Interviewer: What is the target?

Designer: A transcriptional repressor from Chloroflexota, or possibly one domain of it. The site is largely helical, with neighbouring loops and strands. Every structure and outcome here is computed, and none rests on a binding measurement.

Interviewer: The target sequence is: MSKAQEWLDCLQRNGYRITDPRRVVVEIMAESTQALTPLMVYEIGHRRYPKLGLVTVYRTLEKLEELNLIQRVHQPQGCQAFVTAFQGHQHLLVCSGCGRVEFFEGDEEGIEALIEKISQRSGYKVGEHWLQLFGECRECQTQRAVPT

The starting design, a 70-residue minibinder, is: QPFFSREEIRRYAEENVRRYFPDSPDYEQLLREMTSNAQRLLEKLRREYGDSPEGRRRGRELRRRLFTAD

Modelled complex:
Amino acid sequence: MSKAQEWLDCLQRNGYRITDPRRVVVEIMAESTQALTPLMVYEIGHRRYPKLGLVTVYRTLEKLEELNLIQRVHQPQGCQAFVTAFQGHQHLLVCSGCGRVEFFEGDEEGIEALIEKISQRSGYKVGEHWLQLFGECRECQTQRAVPT
Amino acid sequence: QPFFSREEIRRYAEENVRRYFPDSPDYEQLLREMTSNAQRLLEKLRREYGDSPEGRRRGRELRRRLFTAD
Repeated sequence: MSKAQEWLDCLQRNGYRITDPRRVVVEIMAESTQALTPLMVYEIGHRRYPKLGLVTVYRTLEKLEELNLIQRVHQPQGCQAFVTAFQGHQHLLVCSGCGRVEFFEGDEEGIEALIEKISQRSGYKVGEHWLQLFGECRECQTQRAVPT
Repeated sequence: QPFFSREEIRRYAEENVRRYFPDSPDYEQLLREMTSNAQRLLEKLRREYGDSPEGRRRGRELRRRLFTAD
């Protein structure tokens, strides 16, 4: 059973009626490997289902978030983005210039060592962590580096 | 000028936010986001088709569809 079908079944069990445009939104989010804003979801979904409404996108994303199937990404400005929910940890790069969000893979052993040190010093048993790094993507850097 | 006034788009967004998200703790932020996103989509359409009859027809359709819930 696909991830999208599992999410659709979950929505139905929780009283959310599945319609064609709602299905398209769920499929987009379940298939995504990147963070998506509601506008990005709408633009992708509109190509698949031209009658897709922006309200439908927001209602579907809210329900998916309520059921913990997706999670908000902190963005200091602009619209909130959403990613597939993880148990454990999640590593994101957020561009302060354009708001682009992308997953990154890093030195997992280094991060785990830091968490272990913090656990020992604090006395906390750390269960989950989310790491969001804020910076400037290559495209935004290029735009600033080129004078008019 | 955009195809539609900012006030007109805000009115449609407010009607739909009130109807479908009446108890949202983030009501004002949601209204601002949906209004802004609707403006962006309509402006993108205007850039692509200009003020042509096709562009105006697509703009009216988009406005109606943006605030359709199912």

The first round is K44R+L66K. What do the original residues touch?

Designer: Binder Lys44 forms a salt bridge with target Glu43. Binder Leu66 rests on target Tyr42 and Leu54, and its backbone hydrogen-bonds to Leu54 and Val55. Predicted affinity is much lower, and no reliable pose emerges. I suspect the charge introduced at a hydrophobic contact, though the replacements are not separated.

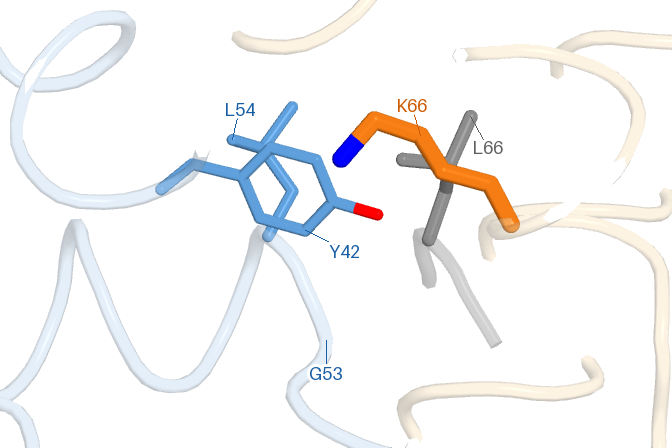
L66K beside target Tyr42, Gly53 and Leu54, with the old side chain gray, the new one orange and target residues blue. In every panel, a dashed line is a polar contact in that particular model; only those that persist from model to model count as bonds in the text.

Interviewer: What about L30I+E43R?

Designer: Binder Leu30 lies against target Tyr58, while the binder's own Glu43 has no lasting contact. The pair is predicted to be advantageous and gives the new working design. Ile30 stays on Tyr58, and Arg43 makes no lasting contact either. Binder Ser24 gains a hydrogen bond to target Glu62, but the Lys44 bridge goes and binder Asp26 approaches the target's like-charged Glu62 and Glu65. These mixed changes offer no clear explanation.

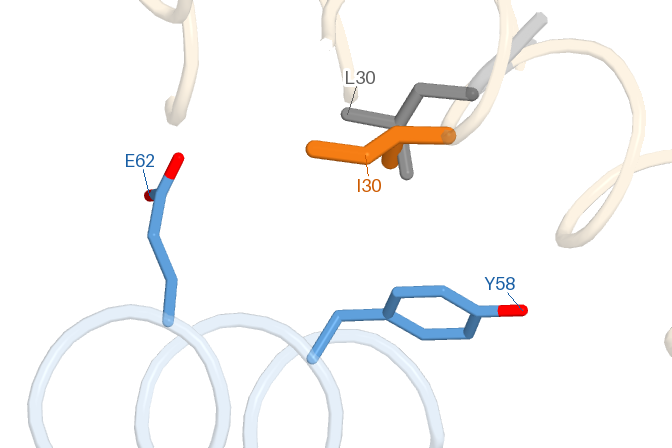
L30I with target Tyr58 and Glu62.

Interviewer: And R40Y?

Designer: Binder Arg40 leans on target Leu39. With tyrosine, predicted affinity is higher, so it is carried forward. The ring probably suits that leucine better than a charged chain does. Binder Met34 and Leu41 also reach target Leu54, and the Lys44 bridge returns.

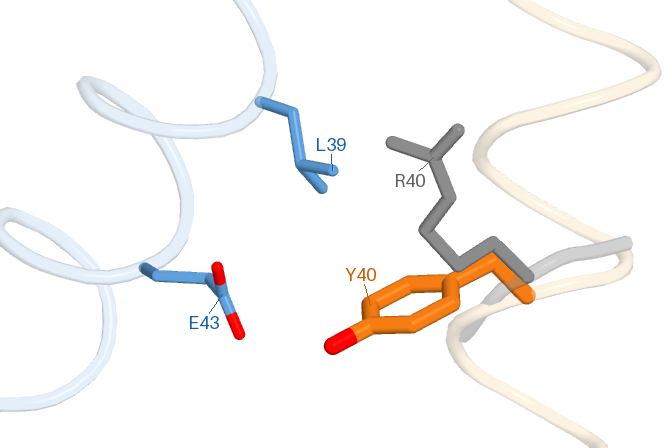
R40Y with target Leu39 and Glu43.

Interviewer: How does Q29R+K44R+A69P fare?

Designer: Binder Gln29 hydrogen-bonds to the backbone of target Gly78 and touches Gln80. Lys44 pairs with target Glu43, and Ala69 grazes target Val55, Thr56 and Arg59. Predicted affinity is higher, and all three join the working design. Arg29 keeps the Gln80 contact but sits near the target's like-charged Arg72. Arg44 retains the bridge and Pro69 the light contacts, while binder Phe21 gains target Val55. Proline may steady the tail, but no replacement can be credited alone.

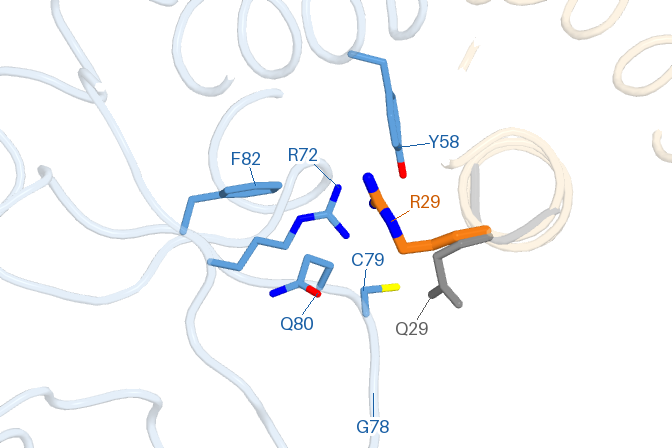
Q29R with target Arg72, Gly78 and Gln80.

Interviewer: What happens with E33I+D70Y?

Designer: Binder Glu33 hydrogen-bonds to target Tyr58 and the Gln80 backbone, and touches Cys79. Binder Asp70 hydrogen-bonds to target Thr19 and Thr56, touches Pro21 and forms a salt bridge with Arg22. The combination is predicted to be severely damaging, with no dependable pose. Removing the carboxylates probably dismantles both polar networks.

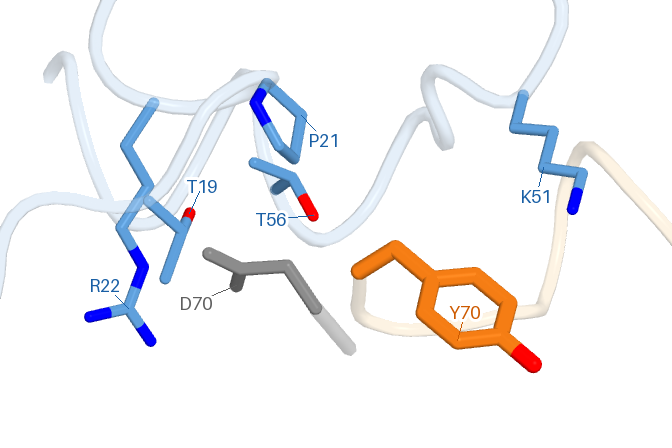
D70Y with target Thr19, Pro21, Arg22 and Thr56.

Interviewer: And R29G+F67Y+D70N?

Designer: Binder Arg29 touches target Gln80, Phe67 brushes target Val55, and Asp70 holds the network just described. Predicted affinity is far lower. Gly29 loses contact, and Tyr67 still only brushes Val55. Asn70 keeps target Pro21 and Thr56 and bonds to the Lys51 backbone, but gives up Thr19 and Arg22. The missing charge may matter, as may glycine's loosening of a helix.

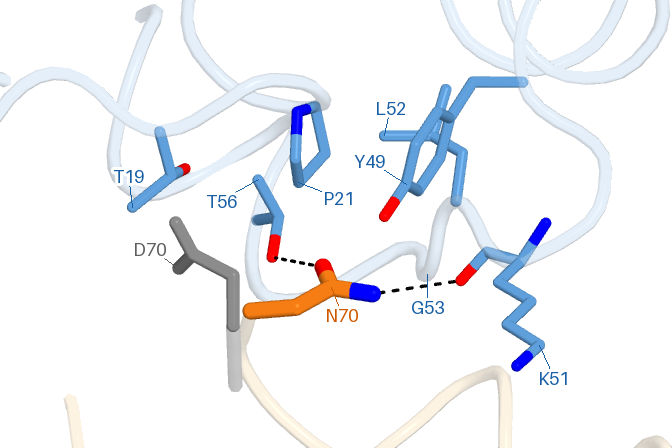
D70N with target Pro21, Lys51 and Thr56.

Interviewer: What does F21Y+I30V+N37P do?

Designer: Binder Phe21 covers target Val55, Tyr58 and Arg59, and Ile30 meets Tyr58. Asn37 touches target Leu39 and hydrogen-bonds to Tyr58. This set is predicted to be damaging. Val30 keeps its contact, but Tyr21 holds only Arg59, Pro37 loses the hydrogen bond, and binder Tyr20 leaves Val55 and Arg59. Reduced packing and a proline within a helix are plausible causes.

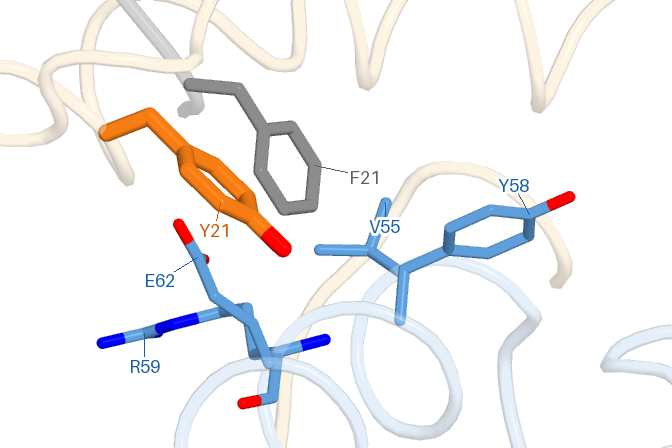
F21Y with target Val55, Tyr58 and Arg59.

Interviewer: How about I30L+L41M+D70S?

Designer: Binder Ile30 sits on target Tyr58, Leu41 on target Leu39 and Tyr42, and Asp70 among target Thr19, Arg22 and Thr56. Predicted affinity is much lower, and the binder cannot be placed with confidence. Leu30 was compatible with the starting pose, so suspicion falls on the flexible methionine or the uncharged serine.

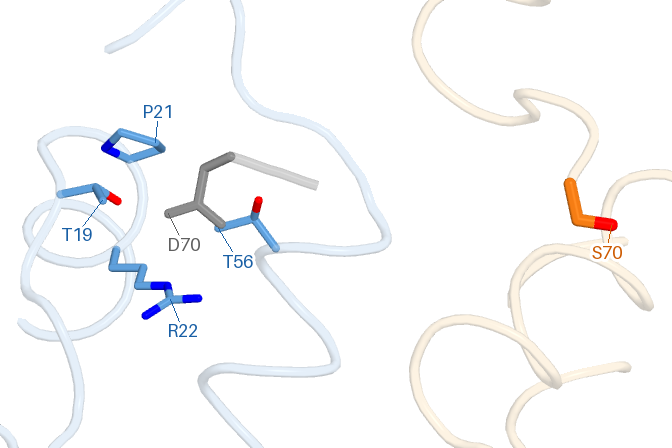
D70S laid onto the working design's pose, with target Thr19, Arg22 and Thr56.

Interviewer: And D26R+R44I+L66A?

Designer: Binder Asp26 pairs with target Arg72, though it lies near the acidic Glu62 and Glu65. Arg44 pairs with target Glu43, and Leu66 nestles against target Tyr42 and Leu54. Together the replacements are predicted to be very damaging, leaving no credible pose. Lost salt bridges and a shrunken hydrophobic side chain could each contribute.

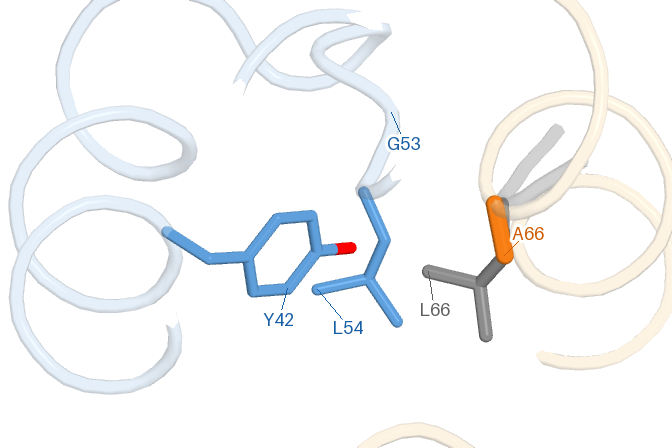
L66A with target Tyr42, Gly53 and Leu54.

Interviewer: What about L41Y alone?

Designer: Binder Leu41 fits against target Leu39 and Tyr42. Predicted affinity is far lower with tyrosine, and no convincing complex forms. The space is probably too tight for a rigid ring carrying a hydroxyl.

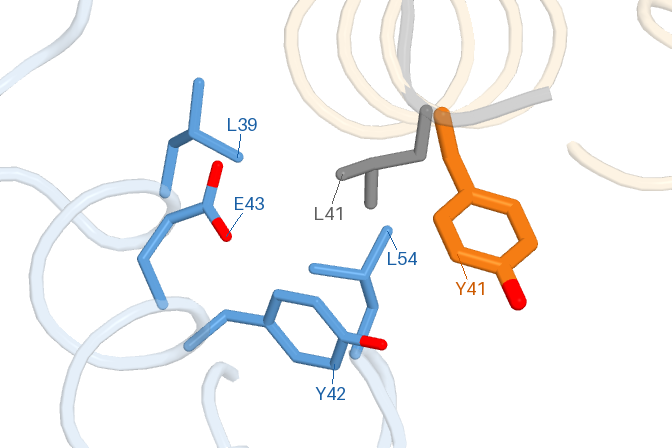
L41Y laid onto the working design's pose, with target Leu39, Tyr42 and Leu54.

Interviewer: And L66G?

Designer: Binder Leu66 offers its side chain to target Tyr42 and Leu54, and its backbone to Leu54 and Val55. Glycine is predicted to be highly damaging. It keeps only the backbone bond to Leu54. Binder Arg65 also loses its bond to the backbone of target Pro50, and Asp70 its packing on target Thr19. The leucine probably both fills a hydrophobic space and positions the end of the binder.

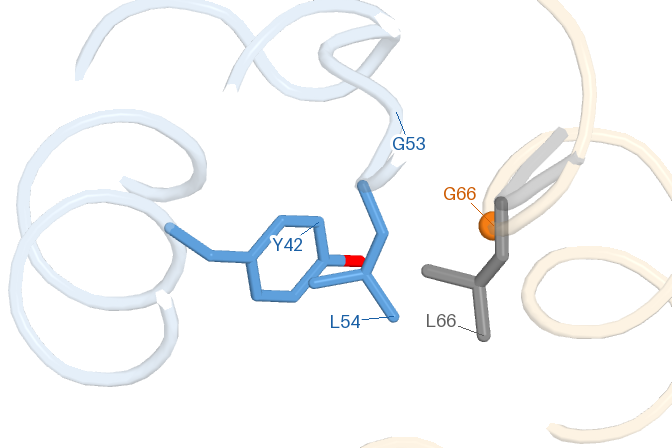
L66G with target Tyr42, Gly53 and Leu54.

Interviewer: What does L62I do?

Designer: Binder Leu62 just skims target Tyr42. With isoleucine, predicted affinity is lower. That faint contact disappears, which explains little. Branching close to the backbone may suit the binder's third helix less well.

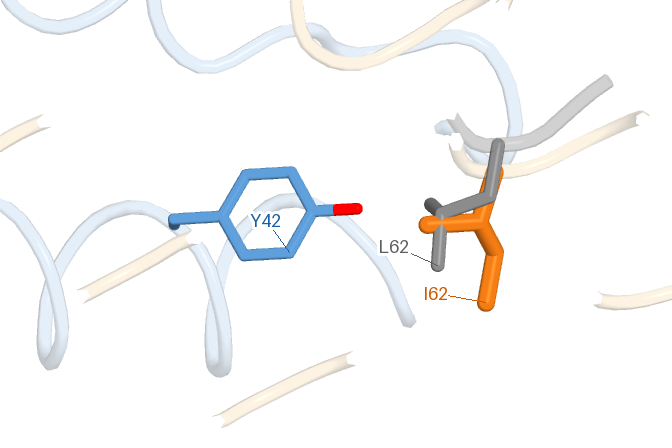
L62I with target Tyr42.

Interviewer: How does Y20W+R44E+F67K turn out?

Designer: Binder Tyr20 lies on target Val55 and Arg59, Arg44 pairs with target Glu43, and Phe67 brushes Val55. Much lower predicted affinity results, with no trustworthy pose. Glu44 would face another acid, tryptophan may crowd its neighbours, and lysine replaces a hydrophobic ring. Their shares cannot be separated.

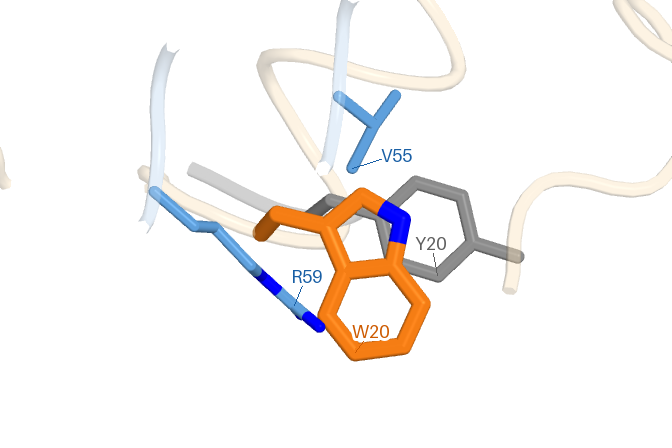
Y20W laid onto the working design's pose, with target Val55 and Arg59.

Interviewer: What about F21S?

Designer: Binder Phe21 spans target Val55, Tyr58 and Arg59. Serine is predicted to be damaging. It hydrogen-bonds to target Glu62 but loses all that packing. As with the earlier tyrosine, a new polar contact apparently fails to repay lost coverage.

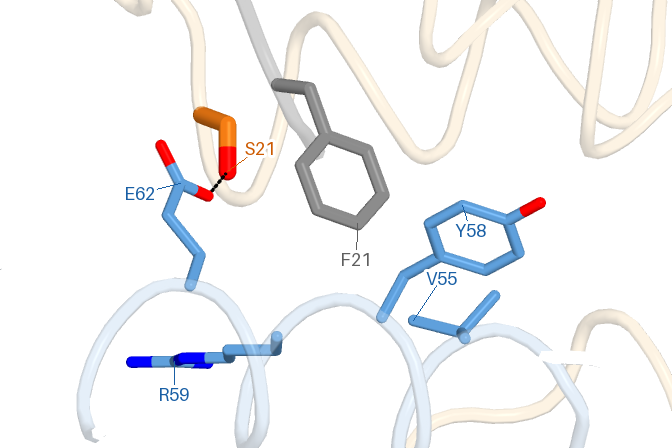
F21S with target Val55, Tyr58, Arg59 and Glu62.

Interviewer: And E33D+Y40Q?

Designer: Binder Glu33 reaches target Tyr58, Cys79 and Gln80, while Tyr40 rests on target Leu39. Predicted affinity is far lower. Asp33 touches only Tyr58, without the hydrogen bonds, and Gln40 hardly meets Leu39. Aspartate seems too short despite having the same charge, though the lost ring may matter too.

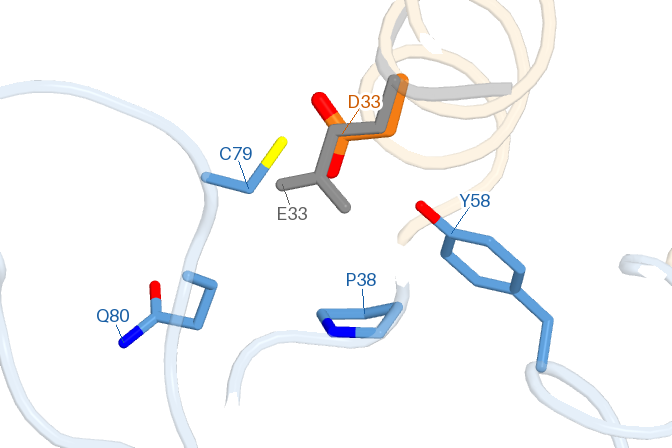
E33D with target Tyr58, Cys79 and Gln80.

Interviewer: What happens with N37S+L66M?

Designer: Binder Asn37 touches target Leu39 and bonds to Tyr58, and Leu66 sits against target Tyr42 and Leu54. The pair is predicted to be tolerated, with essentially no change, so the working design stays. Ser37 loses the hydrogen bond and only grazes Leu39 and Leu54. Met66 gives up Tyr42 but keeps the Leu54 packing and the backbone bonds, suggesting that a similarly sized hydrophobic residue can serve.

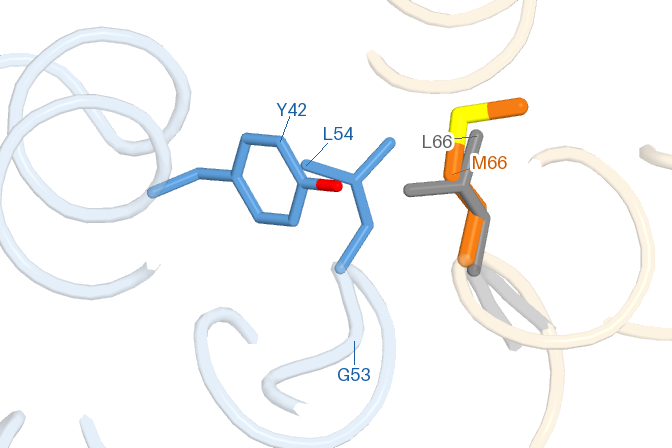
L66M with target Tyr42, Gly53 and Leu54.

Interviewer: Which design comes out best overall?

Designer: The one carrying Q29R+L30I+R40Y+E43R+K44R+A69P. Its predicted affinity is much higher than the starting design's, and its interface is modelled with confidence.

Its sequence is: QPFFSREEIRRYAEENVRRYFPDSPDYERILREMTSNAQYLLRRLRREYGDSPEGRRRGRELRRRLFTPD

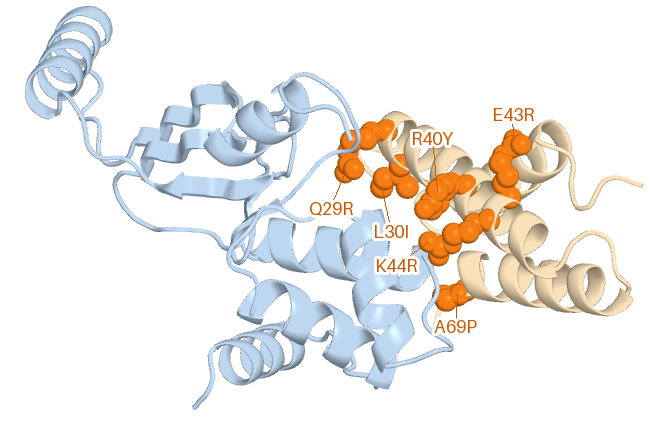
The whole final complex, with the target pale blue, the binder pale orange and side chains that differ from the start as orange spheres.

Interviewer: So what does this target want from a binder?

Designer: The predictions favor hydrophobic cover over the target's Leu39, Tyr42, Leu54, Val55 and Tyr58. On the binder, that means phenylalanine at 21, tyrosine at 40, leucine at 41, and leucine or perhaps methionine at 66, with its backbone bonded to the target. Tyr20, Ile30 and Met34 complete that surface, and position 62 prefers leucine to isoleucine.

Around it, they favor binder Glu33 reaching target Tyr58 and Gln80, a positive residue at 44 facing target Glu43, and binder Asp70 meeting target Thr19, Arg22 and Thr56. The case for these charges is less certain, because they were only changed alongside other residues. The predictions argue against removing them, placing a bulky ring at 41, making 21 small and polar, or making 66 tiny or charged.